A binder at this site has to cover scattered hydrophobic side chains on a surface rich in aspartate and glutamate, without stranding polar groups away from water. The target is the [ribosomal protein bS18]-alanine N-acetyltransferase from Bacillota.

Target sequence: MNVQILPMAAADVPQVAELEKACFSDPWPESVLSNELENELSLWLVAKSGDTVLGYIGSQSVLDEADMMNIAVRKDARRQGIAKKLILALCARLHEAGVRSLTLEVRDSNEAAIQLYEGFGFLQVGKRPNYYFHPKEDARILRKDGLA

The starting minibinder, 79 residues long: MEEEEAREKMETVRELDLGYSVKIEDNEENGGFILEVTFLLEDEDGEEYTETFEVKLKDEEELYSLLRYIRRDFRPKRR

In silico complex, binder last:
Amino acid sequence: MNVQILPMAAADVPQVAELEKACFSDPWPESVLSNELENELSLWLVAKSGDTVLGYIGSQSVLDEADMMNIAVRKDARRQGIAKKLILALCARLHEAGVRSLTLEVRDSNEAAIQLYEGFGFLQVGKRPNYYFHPKEDARILRKDGLA
Amino acid sequence: MEEEEAREKMETVRELDLGYSVKIEDNEENGGFILEVTFLLEDEDGEEYTETFEVKLKDEEELYSLLRYIRRDFRPKRR
């Protein structure tokens, strides 16, 4: 499968919105995702095979600090290293922009995602009580210092 | 508008916002920065609309402070 990591374009937004609905119990509306295209703080990437969106990652940054907004990979495209490719591409682009740290929230129970992030050098720096809904759950906060 | 007035106006939309976008420009004529903040809002009937604020900021410290406030408090919310 040939997978390209590209900046999210307006044409990608409907598929990203559908993937958001498929992957999250509290999905962002398509209008919010579309709005991110005009946000100068934001950087969103999609993983595509041809015209098919297989996954996406989004971030917002101020000066040298960024937050990962969302990451998702289609269920039928998982276990092919797509999430890894998205994270690496995001870090590279943020680094090129002068960003020095990346912080994310992840469900406290999501050990697979936490192990993935720890493999990239993310370390736990905190917790947000009852951050997630459906079901309600704490978020673990992880930060990667250095994006080179 | 100035930073303090902008913060006050942003507070009036806090509970209505779906998200925001920003556009940052150098203020060539007066120094500092011009920050254009557009909020995506939802009225009581569920209809979406936007409001845009133009904020004049003296320097990077003022700009950074306002951007951190906006990013912290007006992140798109999950519903």
């Amino acid at each position: 499968m040939n997978v390209q990591i590209l900046p999210m374009a307006a044409a990608d937004v409907p598929q990203v919105a559908e993937l958001e609905k498929a992957c999250f119990s509290d999905p962002w509306p398509e209008s919010v995702l579309s709005n991110e295209l005009e946000n100068e703080l934001s950087l969103w990437l999609v993983a595509k095979s041809g015209d098919t969106v297989l996954g996406y990652i989004g971030s917002q940054s101020v000066l040298d600090e960024a937050d990962m907004m969302n990451i998702a990979v289609r269920k039928d495209a998982r276990r092919q290293g797509i999430a890894k490719k998205l994270i690496l591409a995001l870090c590279a682009r943020l680094h090129e922009a002068g960003v020095r740290s990346l912080t994310l929230e992840v469900r406290d129970s999501n050990e697979a995602a936490i192990q993935l992030y720890e493999g990239f050098g993310f370390l736990q720096v905190g917790k947000r009580p009852n951050y997630y809904f459906h079901p309600k759950e704490d978020a673990r906060i992880l930060r990667k210092d250095g994006l080179a | 508008m100035e930073e303090e007035e902008a913060r006050e106006k942003m507070e009036t939309v806090r509970e209505l916002d779906l998200g925001y976008s920003v556009k940052i420009e150098d203020n060539e004529e007066n120094g500092g920065f011009i920050l254009e903040v557009t909020f995506l809002l939802e009225d009581e009937d569920g209809e979406e609309y936007t409001e845009t604020f133009e904020v004049k900021l003296k320097d990077e410290e003022e700009l950074y402070s306002l951007l951190r406030y906006i990013r912290r408090d007006f992140r798109p919310k999950r519903r």

All structures and binding effects here are computed from modelled interfaces, and none is measured. Each step mutates the template, meaning the best binder design so far.

K77F, in the binder's C-terminal loop, comes out far behind in the prediction. The lysine only grazes target W28, so the old contacts do little to explain the drop, and the phenylalanine variant cannot be placed reliably on the target.

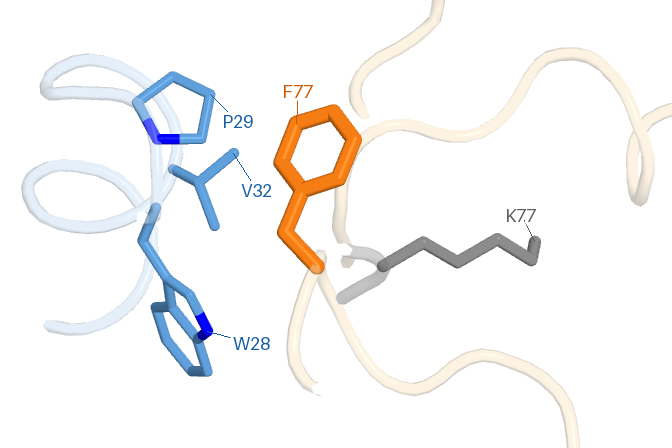
K77F beside target W28, P29 and V32, with the old side chain gray, the new one orange and target residues blue. Throughout, dashed lines are the polar contacts of just the one model drawn; the text counts only contacts that most of the models share.

K23S/R75K finishes about level with the template, which stays. In the first strand, serine replaces packing against target E40 with a hydrogen bond to it. In the loop, lysine preserves the salt bridge to target E105 and avoids the arginine's close approach to positively charged target R128.

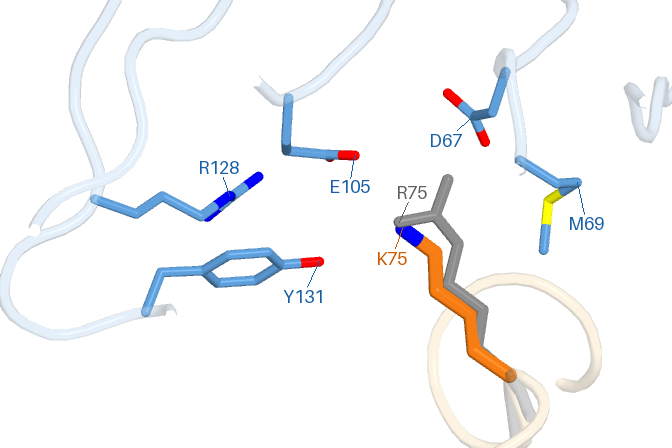
R75K with target D67, M69, E105 and R128.

With P76V, the design is expected to be a weaker binder. The loop proline rests against target W28 and V32, while the valine variant has no dependable binding geometry. Proline's ring may supply both a hydrophobic contact and a backbone restraint that valine cannot match.

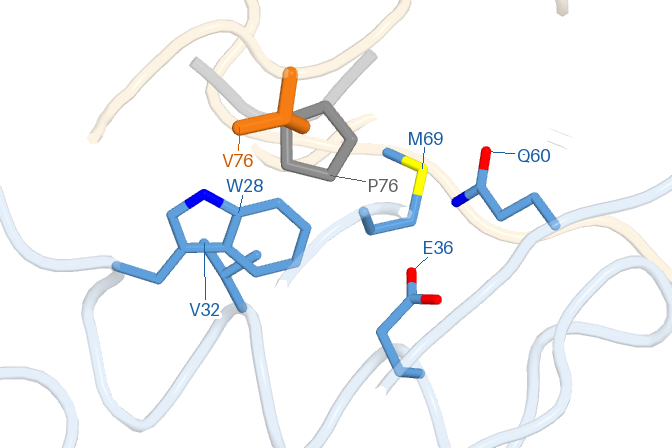
P76V near target W28, V32 and M69.

L18F/R78S falls behind in the prediction. In the template, first-strand L18 brushes target V32 and loop residue R78 lies against target D26. The variant's placement is uncertain, and neither mutation can be blamed alone.

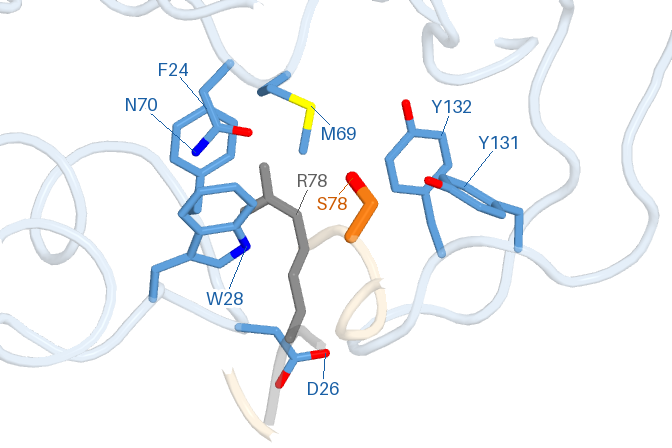
R78S, overlaid on the earlier design's pose, near target F24, D26 and W28.

R71M, in the second helix, comes out ahead in the prediction and becomes the template. Arginine touches target V62, hydrogen-bonds to the backbone of target E65 and pairs with target D67. Methionine gives up both polar links but lies along target Q60, S61 and V62, suggesting that a broader fit against this strand outweighs them.

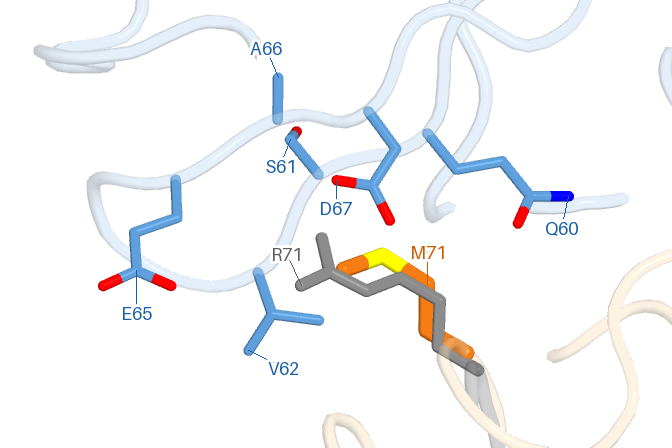
R71M with target Q60, S61, V62, E65 and D67.

Y20D is expected to make a much weaker binder. This first-strand tyrosine hydrogen-bonds through its backbone to target N35 and N39, leans on target L41 and also bonds to target Q60. The variant yields no trustworthy pose, plausibly because aspartate removes the aromatic surface and brings negative charge to an acidic site.

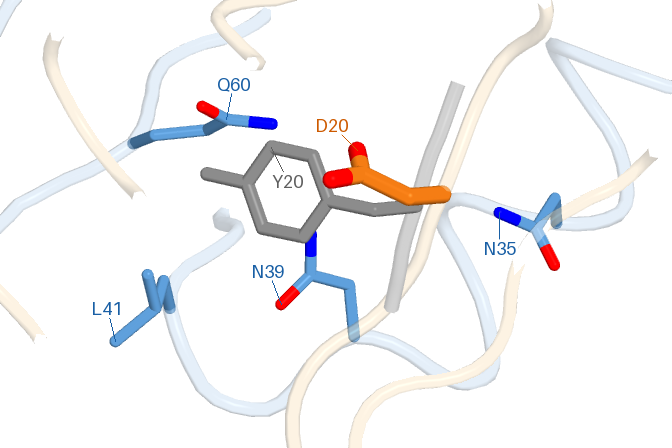
Y20D, overlaid on the earlier design's pose, with target N35, N39, L41 and Q60.

The prediction puts M71K ahead, and it is carried forward. Lysine retains methionine's packing on target Q60, S61 and V62 and restores this position's salt bridge to target D67, although binder R75 loses its own bridge to that residue. A slender chain with a charged tip appears to combine the advantages of methionine and arginine.

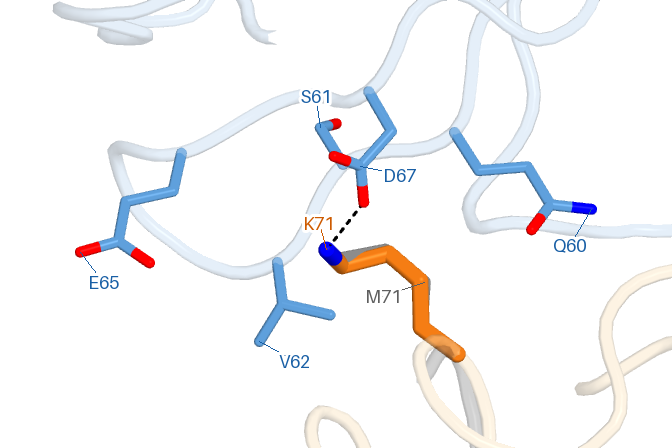
M71K against target Q60, S61, V62 and D67.

L67F/R68K lands far behind in the prediction. In the template, both helix residues touch target V62, and binder L67 also reaches target L41. Phenylalanine may be too bulky for this patch, but with paired mutations and no reliable model of the complex, the cause stays open.

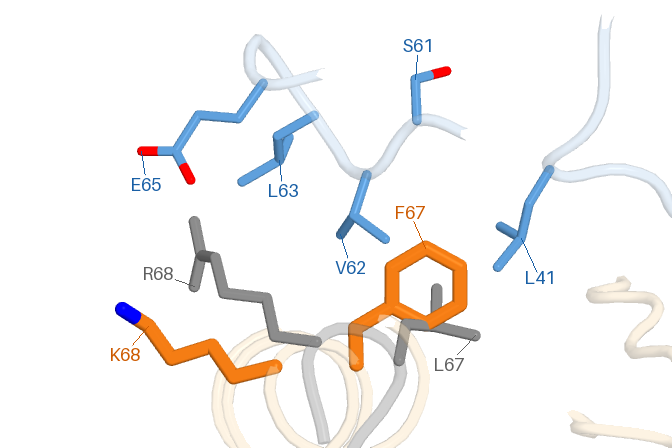
L67F/R68K, overlaid on the earlier design's pose, near target L41, V62 and L63.

S21V, in the first strand, gives what is expected to be a weaker binder. Valine keeps serine's contacts with target E38 and N39 and adds target N35, while binder R79 picks up target D26. However, binder Y20 loses its backbone hydrogen bond to target N35, and binder K23 leaves target E40. The larger side chain may unseat the strand.

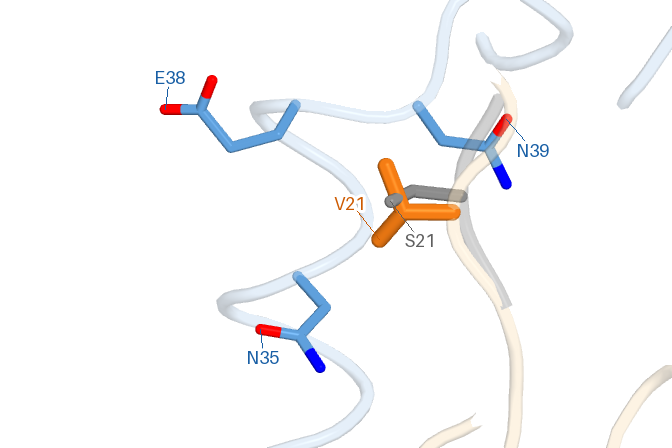
S21V beside target N35, E38 and N39.

R78P leaves the prediction essentially unchanged and is not kept. In the current template, R78 forms a salt bridge with target E20, a hydrogen bond with target N70, and contacts with target F24, D26 and W28. Proline instead meets target Y131 and Y132, and the backbone of binder K77 bonds to target W28. The tail seems to have a comparable alternative resting place.

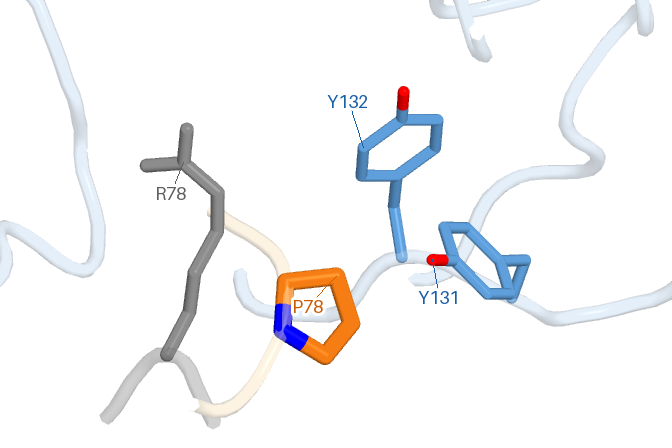
R78P with target Y131 and Y132, the old binder overlaid on the new pose.

V22P comes out behind in the prediction. Valine's backbone hydrogen-bonds to target N39 and to the backbone of target E40. Proline touches target N39 and L41 but makes neither bond. Binder K23 and I24 also lose their hold on target E40, and binder L67 parts from target L41. Lacking an amide hydrogen, proline probably disrupts the strand's pairing with this target loop.

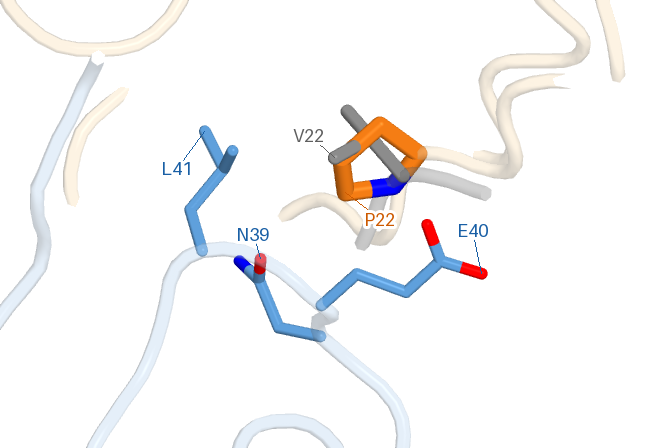
V22P alongside target N39, E40 and L41.

R68G is predicted to bind about as well as the template, which is retained. Glycine gives up most of the arginine's contact with target V62, while binder Y20 gains packing against target Q60. This helix side chain looks dispensable.

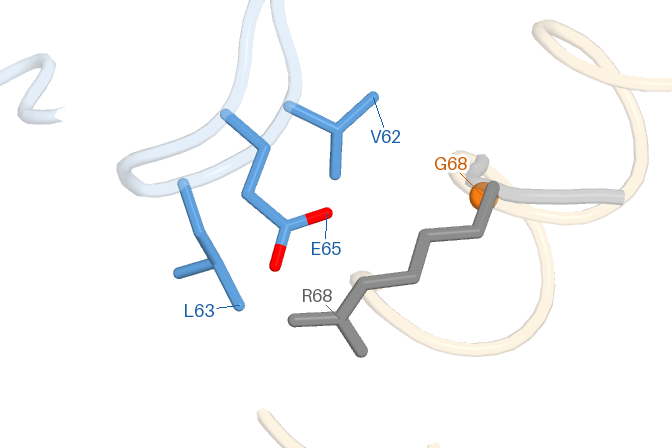
R68G near target V62, L63 and E65.

A weaker binder is expected from R68E/K71R. Glutamate still touches target V62 but sits near the like charge of target E65. Arginine keeps target V62 and the bridge to target D67, yet loses target Q60 and S61. Elsewhere, binder Y64 leaves target V62 and binder R75 approaches target R128. Repulsion and reduced packing could both contribute, and this step does not separate them.

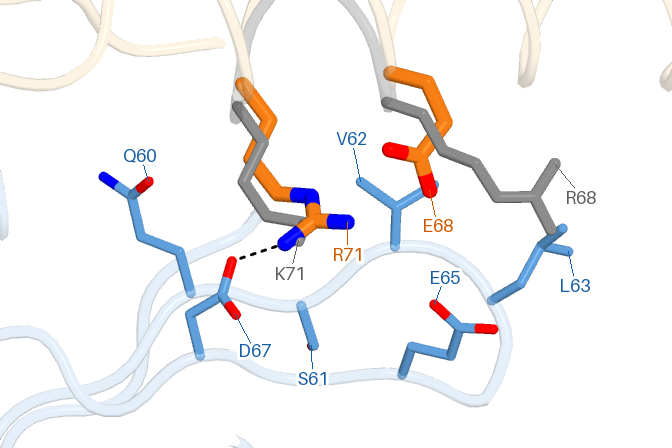
R68E/K71R with target Q60, S61, V62, E65 and D67.

R78K makes no clear difference to the prediction, so arginine stays. Lysine trades the contacts around target E20 and W28 for a salt bridge to target E105 and hydrogen bonds to the backbone of target M68 and M69. Again, the tail appears able to exchange partners at little cost.

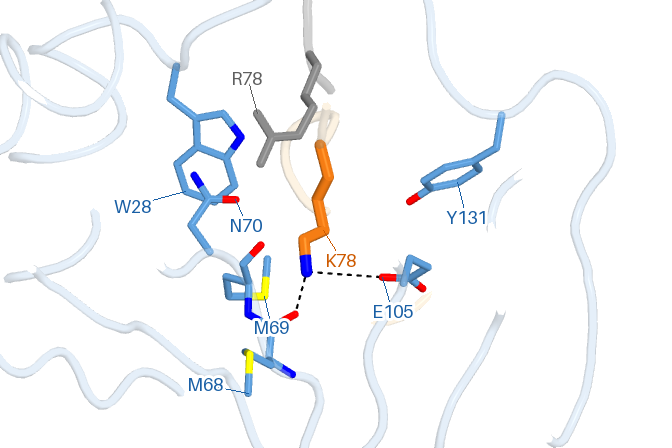
R78K with target W28, M68, M69 and E105, the old binder overlaid on the new pose.

E2T/I70L moves ahead in the prediction, and both mutations join the template. Neither position, one at the N-terminus and one in the second helix, touches the target steadily before or after. Binder Y20 gains packing on target Q60, binder S21 a hydrogen bond to target N35, and binder R75 packing on target D67, while binder R78 stops packing against target D26. The benefit is presumably indirect and cannot be assigned to either mutation.

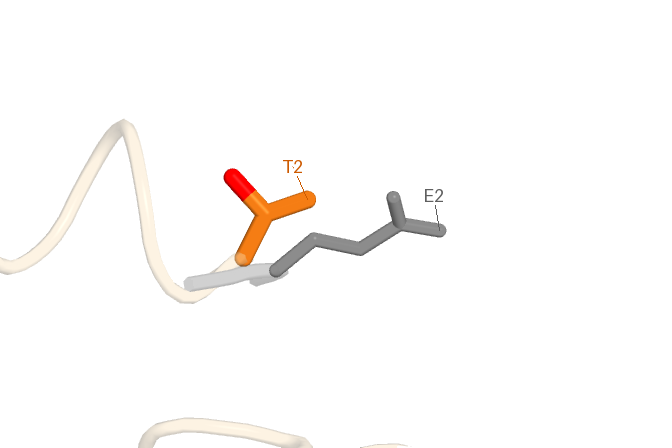
E2T, with no target residue close enough to be drawn.

S21Q trails the template in the prediction. Glutamine lies against target N35, E38 and N39 but lacks serine's hydrogen bond to the first of these, and binder R79 loses contact with target F133. Together with the valine result, this suggests that a small polar side chain fits best here.

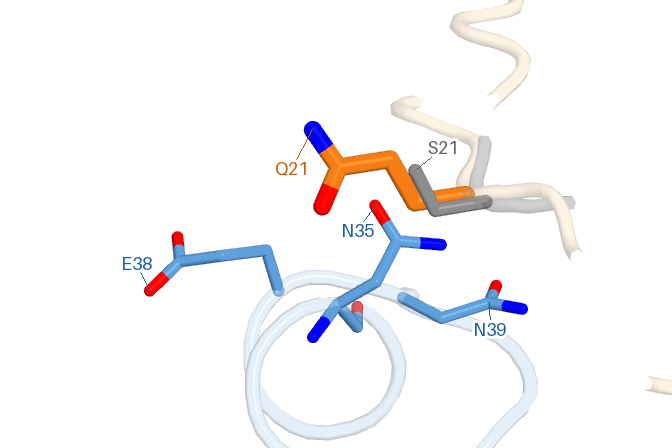
S21Q next to target N35, E38 and N39.

The best design overall carries E2T/I70L/R71K. It comes out far ahead of the start in the prediction, with a confidently modelled interface.

Its sequence: MTEEEAREKMETVRELDLGYSVKIEDNEENGGFILEVTFLLEDEDGEEYTETFEVKLKDEEELYSLLRYLKRDFRPKRR

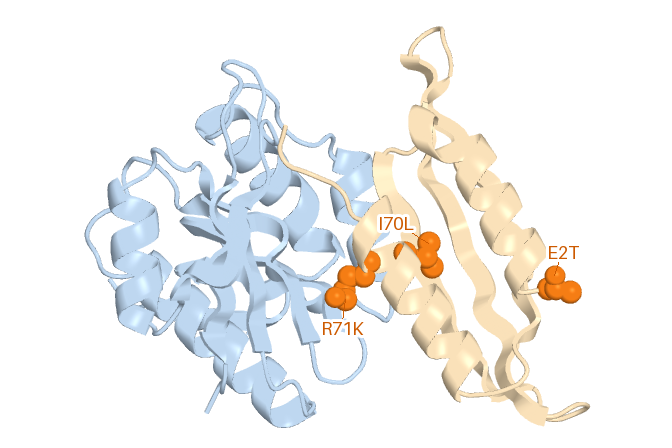
The whole final complex, with the target pale blue, the binder pale orange and the side chains that differ from the start as orange spheres.

The predictions favor a binder whose first strand, from Y20 to I24, offers backbone hydrogen bonds to target N35, N39 and E40. That strand does best with tyrosine at 20 against target L41 and Q60, a small hydrogen-bonding serine at 21, and a backbone amide hydrogen at 22. In the second helix, hydrophobic binder Y64 and L67 cover target L41, V62 and L63, while lysine is preferred at binder position 71, where it both packs along the target strand and reaches target D67.

In the binder's tail, the predictions favor keeping P76 against target W28 and V32, and accept either arginine or lysine at 75 opposite target E105. Binder positions 68 and 78 tolerate the single substitutions tried. The binder changes to avoid are aspartate at 20, larger side chains at 21, proline at 22, valine at 76 and phenylalanine at 77, along with the pairs L18F/R78S, L67F/R68K and R68E/K71R.